Researcher: How does a nanobody grip a surface where charges of both signs sit among exposed strands and hydrophobic side chains? That is the problem posed by this site on an archaeal metallochaperone.

The target sequence is: MEERKVKLRIYGMTCDDCVRTVSRGLKNQEGVRDVKVSLKDGIGEVEFDPTKVSPEGLLKNKVFEKPSHYKATLMEQ

The starting nanobody is: QVQLVESGGGLVQPGGSLRLSCAASGFTFDSYAMNWVRQPPGKGLEWVSGIDNDGDFITYADSVEGRFTIIRDNDKKMVYLQMTSLKTEDTAVYYCARERVVEYFDVPFYFDVEGQGTQVTVSS

Here is the predicted structure of the unmutated complex.
């Protein structure tokens, strides 16, 4: 089983409920194995199977779909 | 291979204007926030401005707000910095950069320069 990690900058999180919403949205995506989200830093770390989803594909998760107030961009590793 | 190529710098008098360009290749440009950072003579890197992947979130350092404008063109994979009302303290090598997290700073992101930069010199 292949595994990769990426860090995302996540905009729009202002409380713990926001963190739970974003984390659950990412965890529901096929290929995602683990998600750690920091409210303080505005960063999510996603562990995923690169044969099932790409880093760019994580940005298209329903939790980030406009008109959502949550948005993510990739960070250089 | 990731490349960021800065251009458009030069020598200008105080009060003048310049437009810097950054050409990007080798990565999915529209998936990253982009930033301008600068290095004044004999000093470390200083963050100048940032723009998210589609331009919804734009930020500026206090020292340049109102004078500089960051712009991106995802079709051409370009970032620009329109500088006006330039001051001698704006003299620096300017770089464009992607966001990066560095563990030894308690900051959610950090900038690592990948290009050669472009020299801006503001001198009367």
């Amino acid at each position: 089983m292949e595994e990769r990690k990426v860090k995302l900058r996540i905009y729009g999180m202002t409380c713990d409920d926001c963190v739970r919403t974003v984390s659950r949205g990412l965890k529901n995506q096929e290929g995602v194995r683990d998600v750690k989200v920091s409210l303080k830093d505005g960063i999510g770390e996603v562990e995923f199977d690169p044969t099932k989803v790409s880093p760019e594909g994580l940005l298209k998760n329903k939790v980030f779909e406009k008109p959502s107030h949550y948005k993510a961009t990739l960070m250089e590793q | 291979q990731v490349q960021l190529v800065e251009s458009g710098g030069g020598l200008v008098q105080p009060g003048g204007s310049l437009r810097l360009s950054c050409a990007a290749s080798g990565f999915t440009f529209d998936s990253y926030a982009m930033n301008w950072v600068r290095q004044p003579p004999g000093k470390g890197l200083e963050w100048v401005s940032g723009i998210d992947n589609d331009g919804d979130f734009i930020t500026y350092a206090d020292s340049v707000e109102g004078r500089f404008t960051i712009i991106r063109d995802n079709d051409k994979k370009m970032v620009y910095l329109q500088m006006t009302s330039l001051k001698t303290e704006d003299t620096a090598v300017y770089y464009c950069a992607r966001e990066r997290v560095v563990e030894y700073f308690d900051v959610p992101f950090y900038f690592d320069v990948e290009g050669q930069g472009t020299q801006v010199t503001v001198s009367s």

Modeller: Every structure here is predicted, and every effect on binding is a computational judgement of that structure's interface, with nothing measured. Numbering runs sequentially along each chain, without an antibody scheme. Each variant is built on and compared with the incumbent, the best design so far.

Researcher: What does Asn53His do in CDR2, the binder's second recognition loop?

Modeller: The modelled interface deteriorates. Asn53 hydrogen-bonds to target Lys71 and rests against Thr73, whereas the histidine variant cannot be placed reliably. The ring may be unable to reproduce the small amide's bonding geometry.

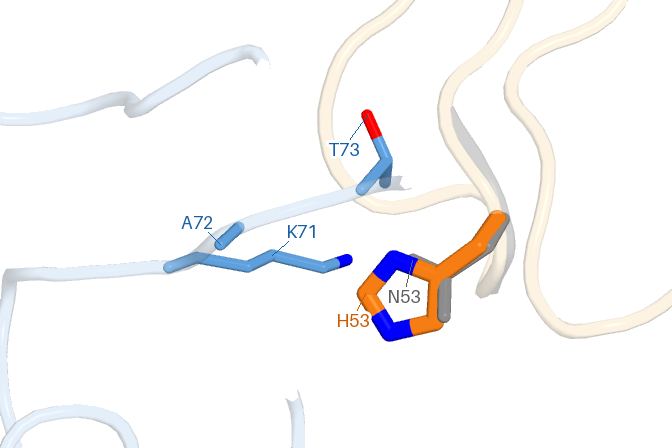
Asn53His is overlaid on the earlier pose, with the old side chain gray, the new one orange, and target Lys71, Ala72 and Thr73 blue. In every panel, a dashed line is a polar contact in that particular model; the text goes by what most predictions agree on, which may be fewer bonds.

Researcher: And Phe57Ile, further along that loop?

Modeller: The modelled interface improves, making this the incumbent. Phenylalanine touches target Tyr11 and Lys71, while isoleucine keeps only Tyr11, so a smaller aliphatic group seems sufficient. Elsewhere, binder Phe109 gains contact with target Ile43, although binder Asp112 comes near the similarly charged target Glu76.

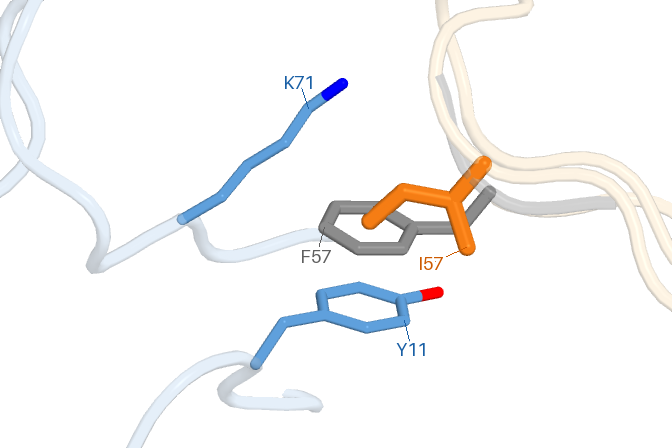
Phe57Ile is shown with target Tyr11 and Lys71.

Researcher: What about Phe109Gln, in CDR3?

Modeller: It is expected to reduce affinity. The ring lies against target Arg9, Ile43 and Met75, but glutamine finds no lasting partner. A polar amide is probably a poor cover for those hydrocarbon surfaces.

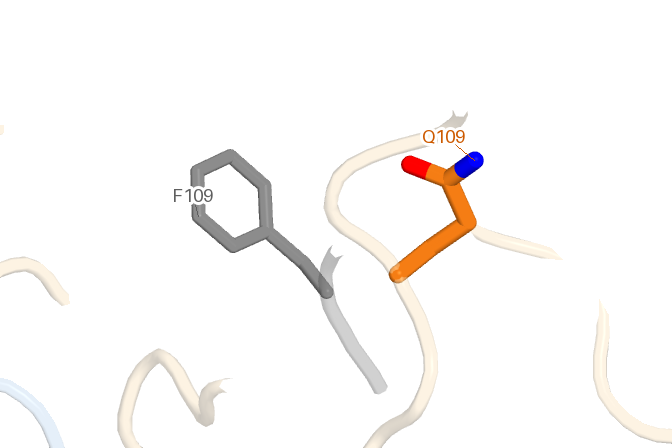
Phe109Gln is shown with the old binder overlaid on the new pose and no target residue near enough to draw.

Researcher: How does Asp56Gln fare in CDR2?

Modeller: Predicted affinity is about the same, and the incumbent stays. Salt bridges to target Lys66 and Lys71 give way to glancing contact. Binder Asp54 pairs with the same lysines, which may make this charge dispensable.

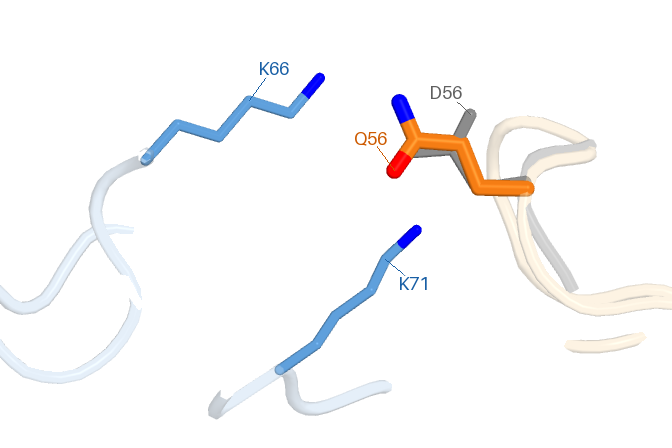
Asp56Gln appears beside target Lys66 and Lys71.

Researcher: Suppose Ser31Trp in CDR1 is combined with Val101Glu in CDR3?

Modeller: The modelled interface deteriorates sharply. In the incumbent, Ser31 touches target Leu74 and shares a backbone hydrogen bond with it, while Val101 sits against target Lys7, Ile43 and Met75. The variant has no dependable binding orientation. A charge beside those hydrophobic residues could be costly, but this pair cannot separate the mutations' effects.

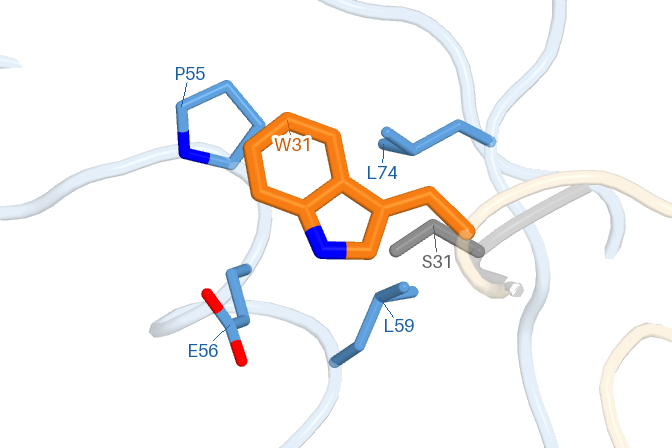
Ser31Trp is shown with target Pro55, Glu56, Leu59 and Leu74.

Researcher: What happens with Asp52Gln in CDR2?

Modeller: A large reduction in affinity is expected. Asp52 forms a salt bridge with target Lys71, and with glutamine the binder's placement becomes uncertain. Either the lost charge or the longer side chain could be responsible.

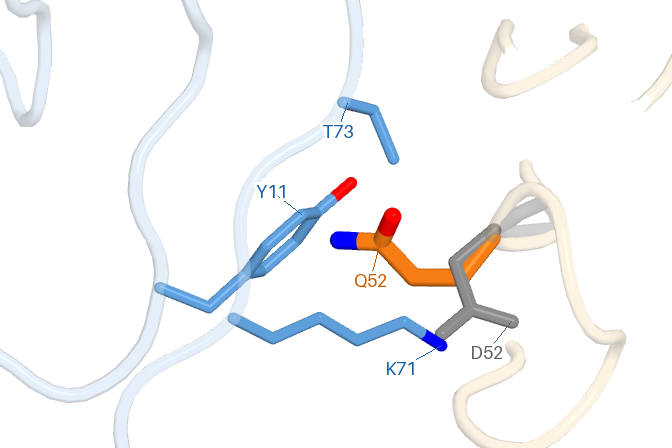
Asp52Gln is overlaid on the earlier pose near target Tyr11, Lys71 and Thr73.

Researcher: And Ser31His together with Pro108Ser?

Modeller: The modelled interface deteriorates greatly. Ser31 normally meets target Leu74, and Pro108 in CDR3 leans on target Asp41, but the new contacts cannot be trusted. Histidine adds a polar ring and losing proline may loosen the loop, so either could contribute.

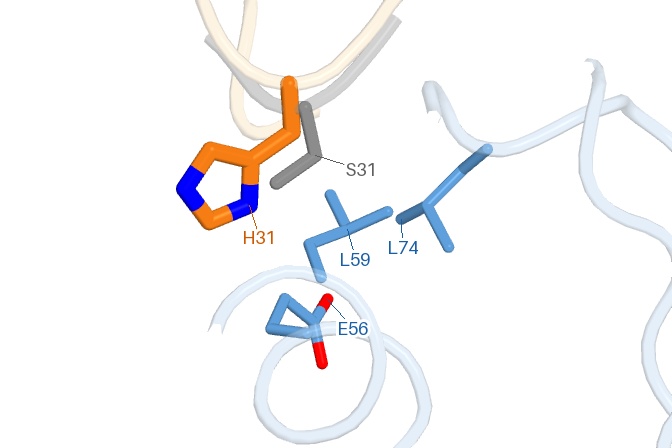
Ser31His appears with target Glu56, Leu59 and Leu74.

Researcher: What does Tyr32Ile do in CDR1?

Modeller: It is expected to reduce affinity substantially. Tyrosine covers target Leu74 and Met75, and no convincing complex emerges with isoleucine. I infer that a short, branched side chain cannot replace the broad aromatic face.

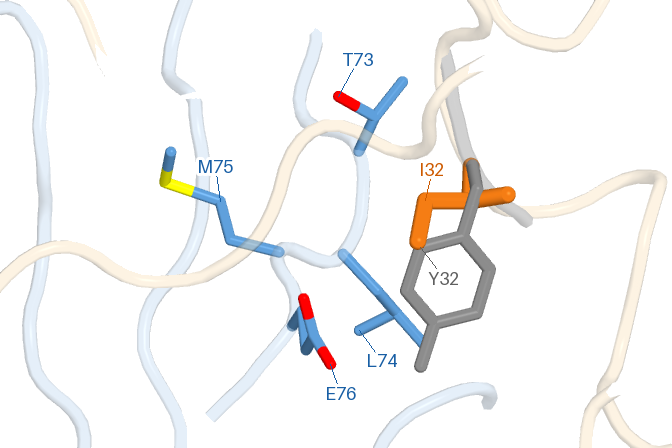
Tyr32Ile is overlaid on the earlier pose beside target Thr73, Leu74, Met75 and Glu76.

Researcher: How about Ser31His alone?

Modeller: The modelled interface deteriorates severely, so histidine is damaging even with Pro108 intact. Serine's backbone pairing with target Leu74 gives way to an unresolved arrangement. Histidine could in principle make that same bond, so the contacts leave the cause unexplained.

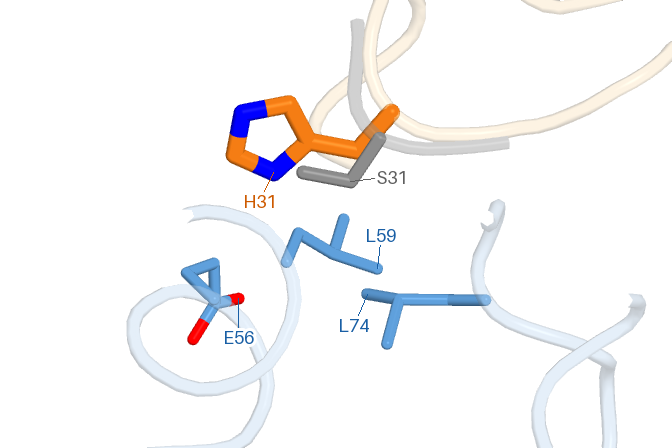
Ser31His is drawn near target Glu56, Leu59 and Leu74.

Researcher: What comes of pairing Ser31Asn with Glu99Ser?

Modeller: Together they are expected to reduce affinity greatly. Glu99, in CDR3, lies against target Arg9, forms a salt bridge with it, and pairs its backbone with target Glu76. Serine cannot supply that charge, but asparagine also alters the position facing target Leu74. The variant's placement is unreliable, and neither mutation can be singled out.

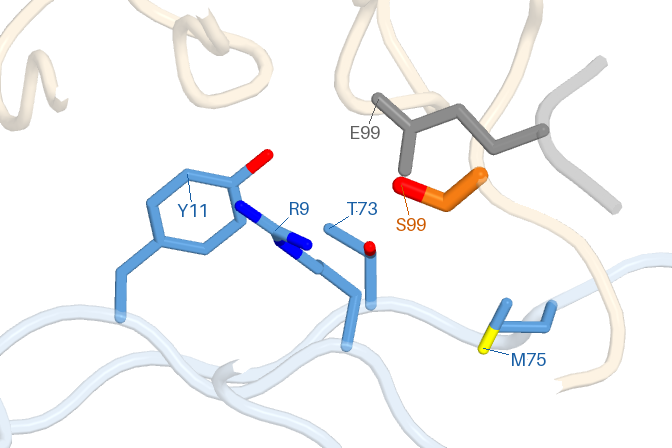
Glu99Ser is shown with target Arg9, Tyr11, Thr73 and Met75.

Researcher: And Ala33Asp, at the end of CDR1?

Modeller: There is a large deterioration in the modelled interface. Alanine only grazes target Tyr11 and Thr73, yet aspartate leaves the binder without a clear placement. A carboxylate here may lose water without gaining a suitable partner.

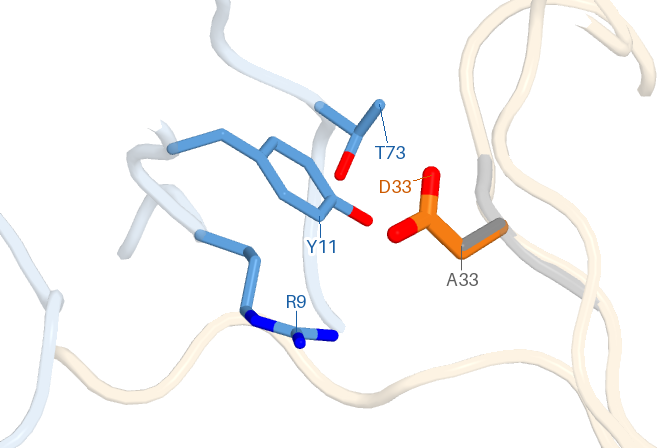
Ala33Asp is overlaid on the earlier pose near target Arg9, Tyr11 and Thr73.

Researcher: What does Asp52Glu give?

Modeller: It is expected to reduce affinity sharply. Glutamate retains the charge that aspartate offers target Lys71, yet yields no trustworthy complex. Since glutamine and glutamate are both a carbon longer, the position seems to need aspartate's short reach.

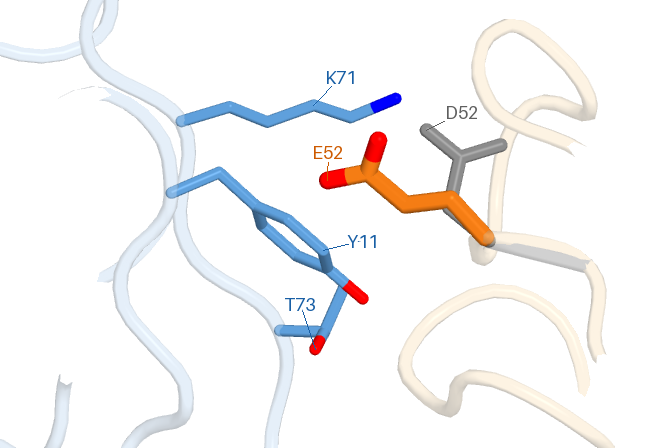
Asp52Glu is overlaid on the earlier pose beside target Tyr11, Lys71 and Thr73.

Researcher: And Asn53Leu next door?

Modeller: The modelled interface deteriorates markedly, and the binding orientation is uncertain. Leucine's side chain cannot replace asparagine's hydrogen bond to target Lys71. Taken with histidine, this suggests that both polarity and compact shape matter beside target Thr73.

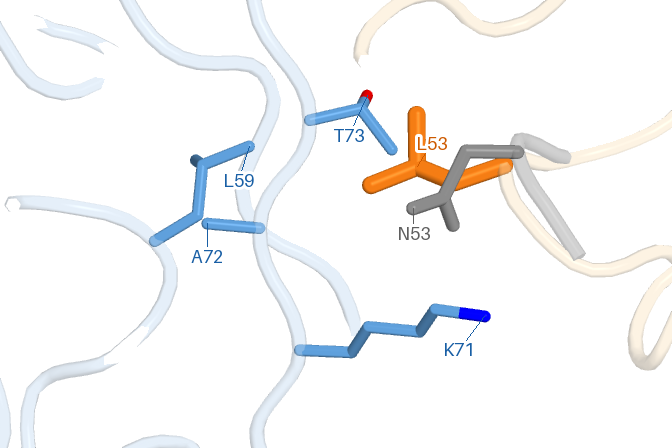
Asn53Leu is overlaid on the earlier pose with target Leu59, Lys71, Ala72 and Thr73.

Researcher: What about Val101Ala in CDR3?

Modeller: The modelled interface improves greatly, and Ala101 joins Ile57 in the incumbent. Alanine keeps valine's contacts with target Lys7 and Met75, gives up Ile43, and gains a backbone hydrogen bond with Glu76. Binder Val102 adds a backbone hydrogen bond to target Lys7, and binder Asp52 settles against target Lys71, although binder Phe109 leaves Ile43. The smaller side chain probably lets the main chain approach more closely.

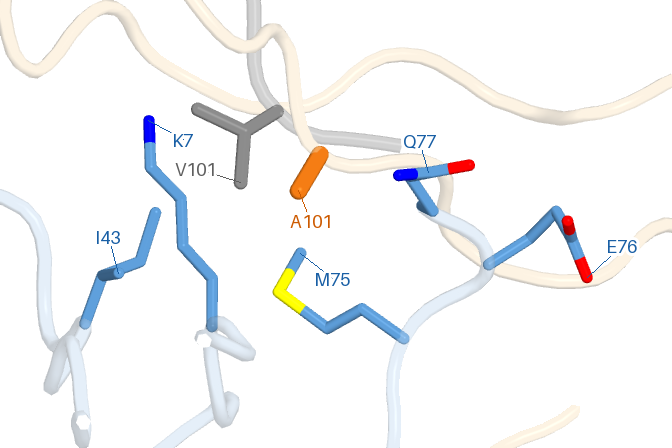
Val101Ala is shown with target Lys7, Ile43, Met75, Glu76 and Gln77.

Researcher: And Ala101Tyr at that same position?

Modeller: It is expected to reduce affinity by a wide margin. Tyrosine preserves the contacts with target Lys7, Met75 and Glu76, and binder Glu99 gains packing against target Arg9. However, binder Val102 loses its bond to Lys7, and binder Asp52 its packing against target Lys71. Bulk here may displace neighbours even while its own contacts survive.

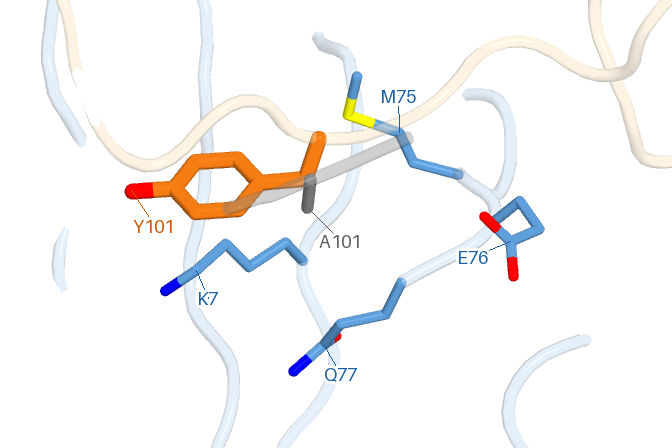
Ala101Tyr appears beside target Lys7, Met75, Glu76 and Gln77.

Researcher: How does Ser31Trp behave by itself?

Modeller: The modelled interface holds roughly level, so serine stays. Tryptophan keeps the backbone bond and contact with target Leu74 and reaches Pro55, Glu56 and Leu59. Binder Ala33, Ile57 and Glu99 gain packing too, but binder Thr28 loses its hydrogen bond to Glu56, and Asp52 its packing against target Lys71. Gains and losses may cancel. This casts suspicion on Val101Glu in the earlier pair, though the background now differs.

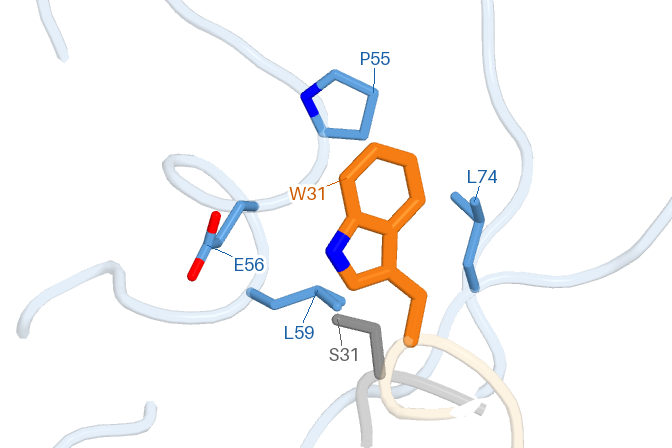
Ser31Trp is drawn among target Pro55, Glu56, Leu59 and Leu74.

Researcher: What do Tyr32Trp in CDR1 and Val102Ser in CDR3 do together?

Modeller: They are expected to enhance affinity, and both enter the incumbent. Tryptophan retains tyrosine's contacts with target Leu74 and Met75 and extends to Glu76. Serine keeps valine's backbone bond to target Lys7, while binder Phe109 regains target Ile43. A broader ring and a small polar loop residue could each help, but their contributions are not separated.

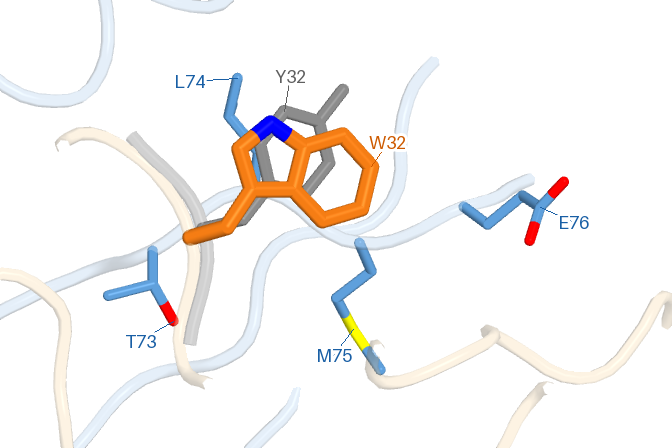
Tyr32Trp is shown with target Thr73, Leu74, Met75 and Glu76.

Researcher: What follows from Ser102Trp?

Modeller: The modelled interface deteriorates. Both residues make the backbone hydrogen bond to target Lys7, so the contacts do not account for the difference. The large ring finds no additional partner.

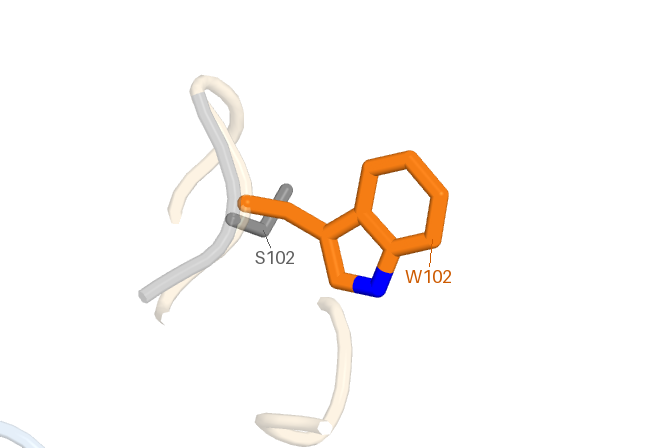
Ser102Trp is shown with no target residue close enough to draw.

Researcher: And Arg100Lys in CDR3?

Modeller: Expected affinity is essentially unchanged, so arginine stays. Lysine still rests against target Glu76 but lacks arginine's salt bridge. Binder Arg98 also pairs with Glu76, perhaps cushioning the loss.

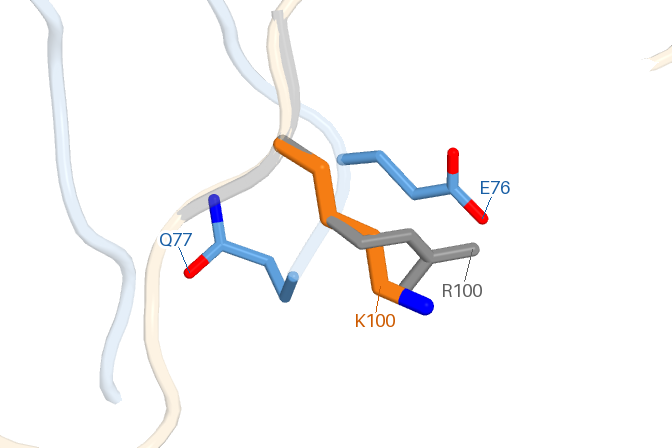
Arg100Lys appears beside target Glu76 and Gln77.

Researcher: Which design comes out best overall?

Modeller: The one carrying Tyr32Trp, Phe57Ile, Val101Ala and Val102Ser. Its interface is confidently predicted and greatly improved over the starting model.

Its sequence is: QVQLVESGGGLVQPGGSLRLSCAASGFTFDSWAMNWVRQPPGKGLEWVSGIDNDGDIITYADSVEGRFTIIRDNDKKMVYLQMTSLKTEDTAVYYCARERASEYFDVPFYFDVEGQGTQVTVSS

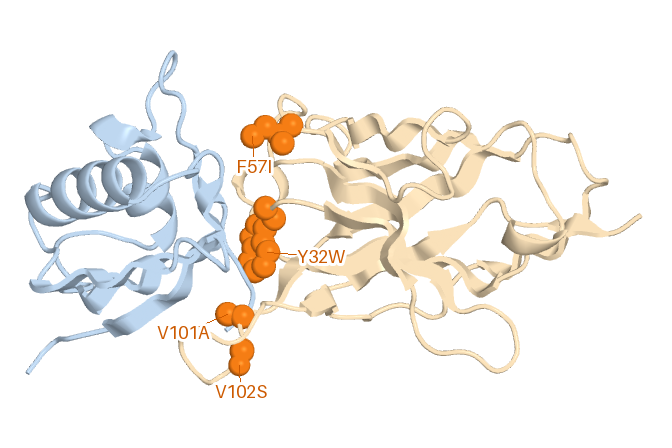
The whole final complex shows the target in pale blue and the binder in pale orange, with side chains that differ from the start as orange spheres.

Researcher: What does this target want from a binder?

Modeller: The predictions favor close backbone pairing, with binder positions 31, 99 and 101 bonding to the target's Leu74 to Glu76 stretch, and 102 and 103 to its Lys7. Alanine suits 101 far better than valine or tyrosine, and serine suits 102 better than tryptophan. Around those bonds, they favor a broad aromatic at 32 over target Leu74 and Met75, phenylalanine at 109 against Arg9, Ile43 and Met75, and isoleucine at 57 against Tyr11.

Among polar contacts, they favor the binder's short Asp52 and Asn53 facing target Lys71. The best model also keeps binder Glu99 opposite target Arg9, acids near target Lys66 and positive charge near target Glu76, although the salt bridges from binder 56 and 100 each appear dispensable.

The changes predicted to be worth avoiding are a longer side chain at 52, histidine or leucine at 53, aspartate at 33, isoleucine at 32, glutamine at 109 and large rings at 101 or 102. Position 31 calls for more than a size rule: histidine fares badly, tryptophan is tolerated alongside Ala101, and serine remains the best-supported choice.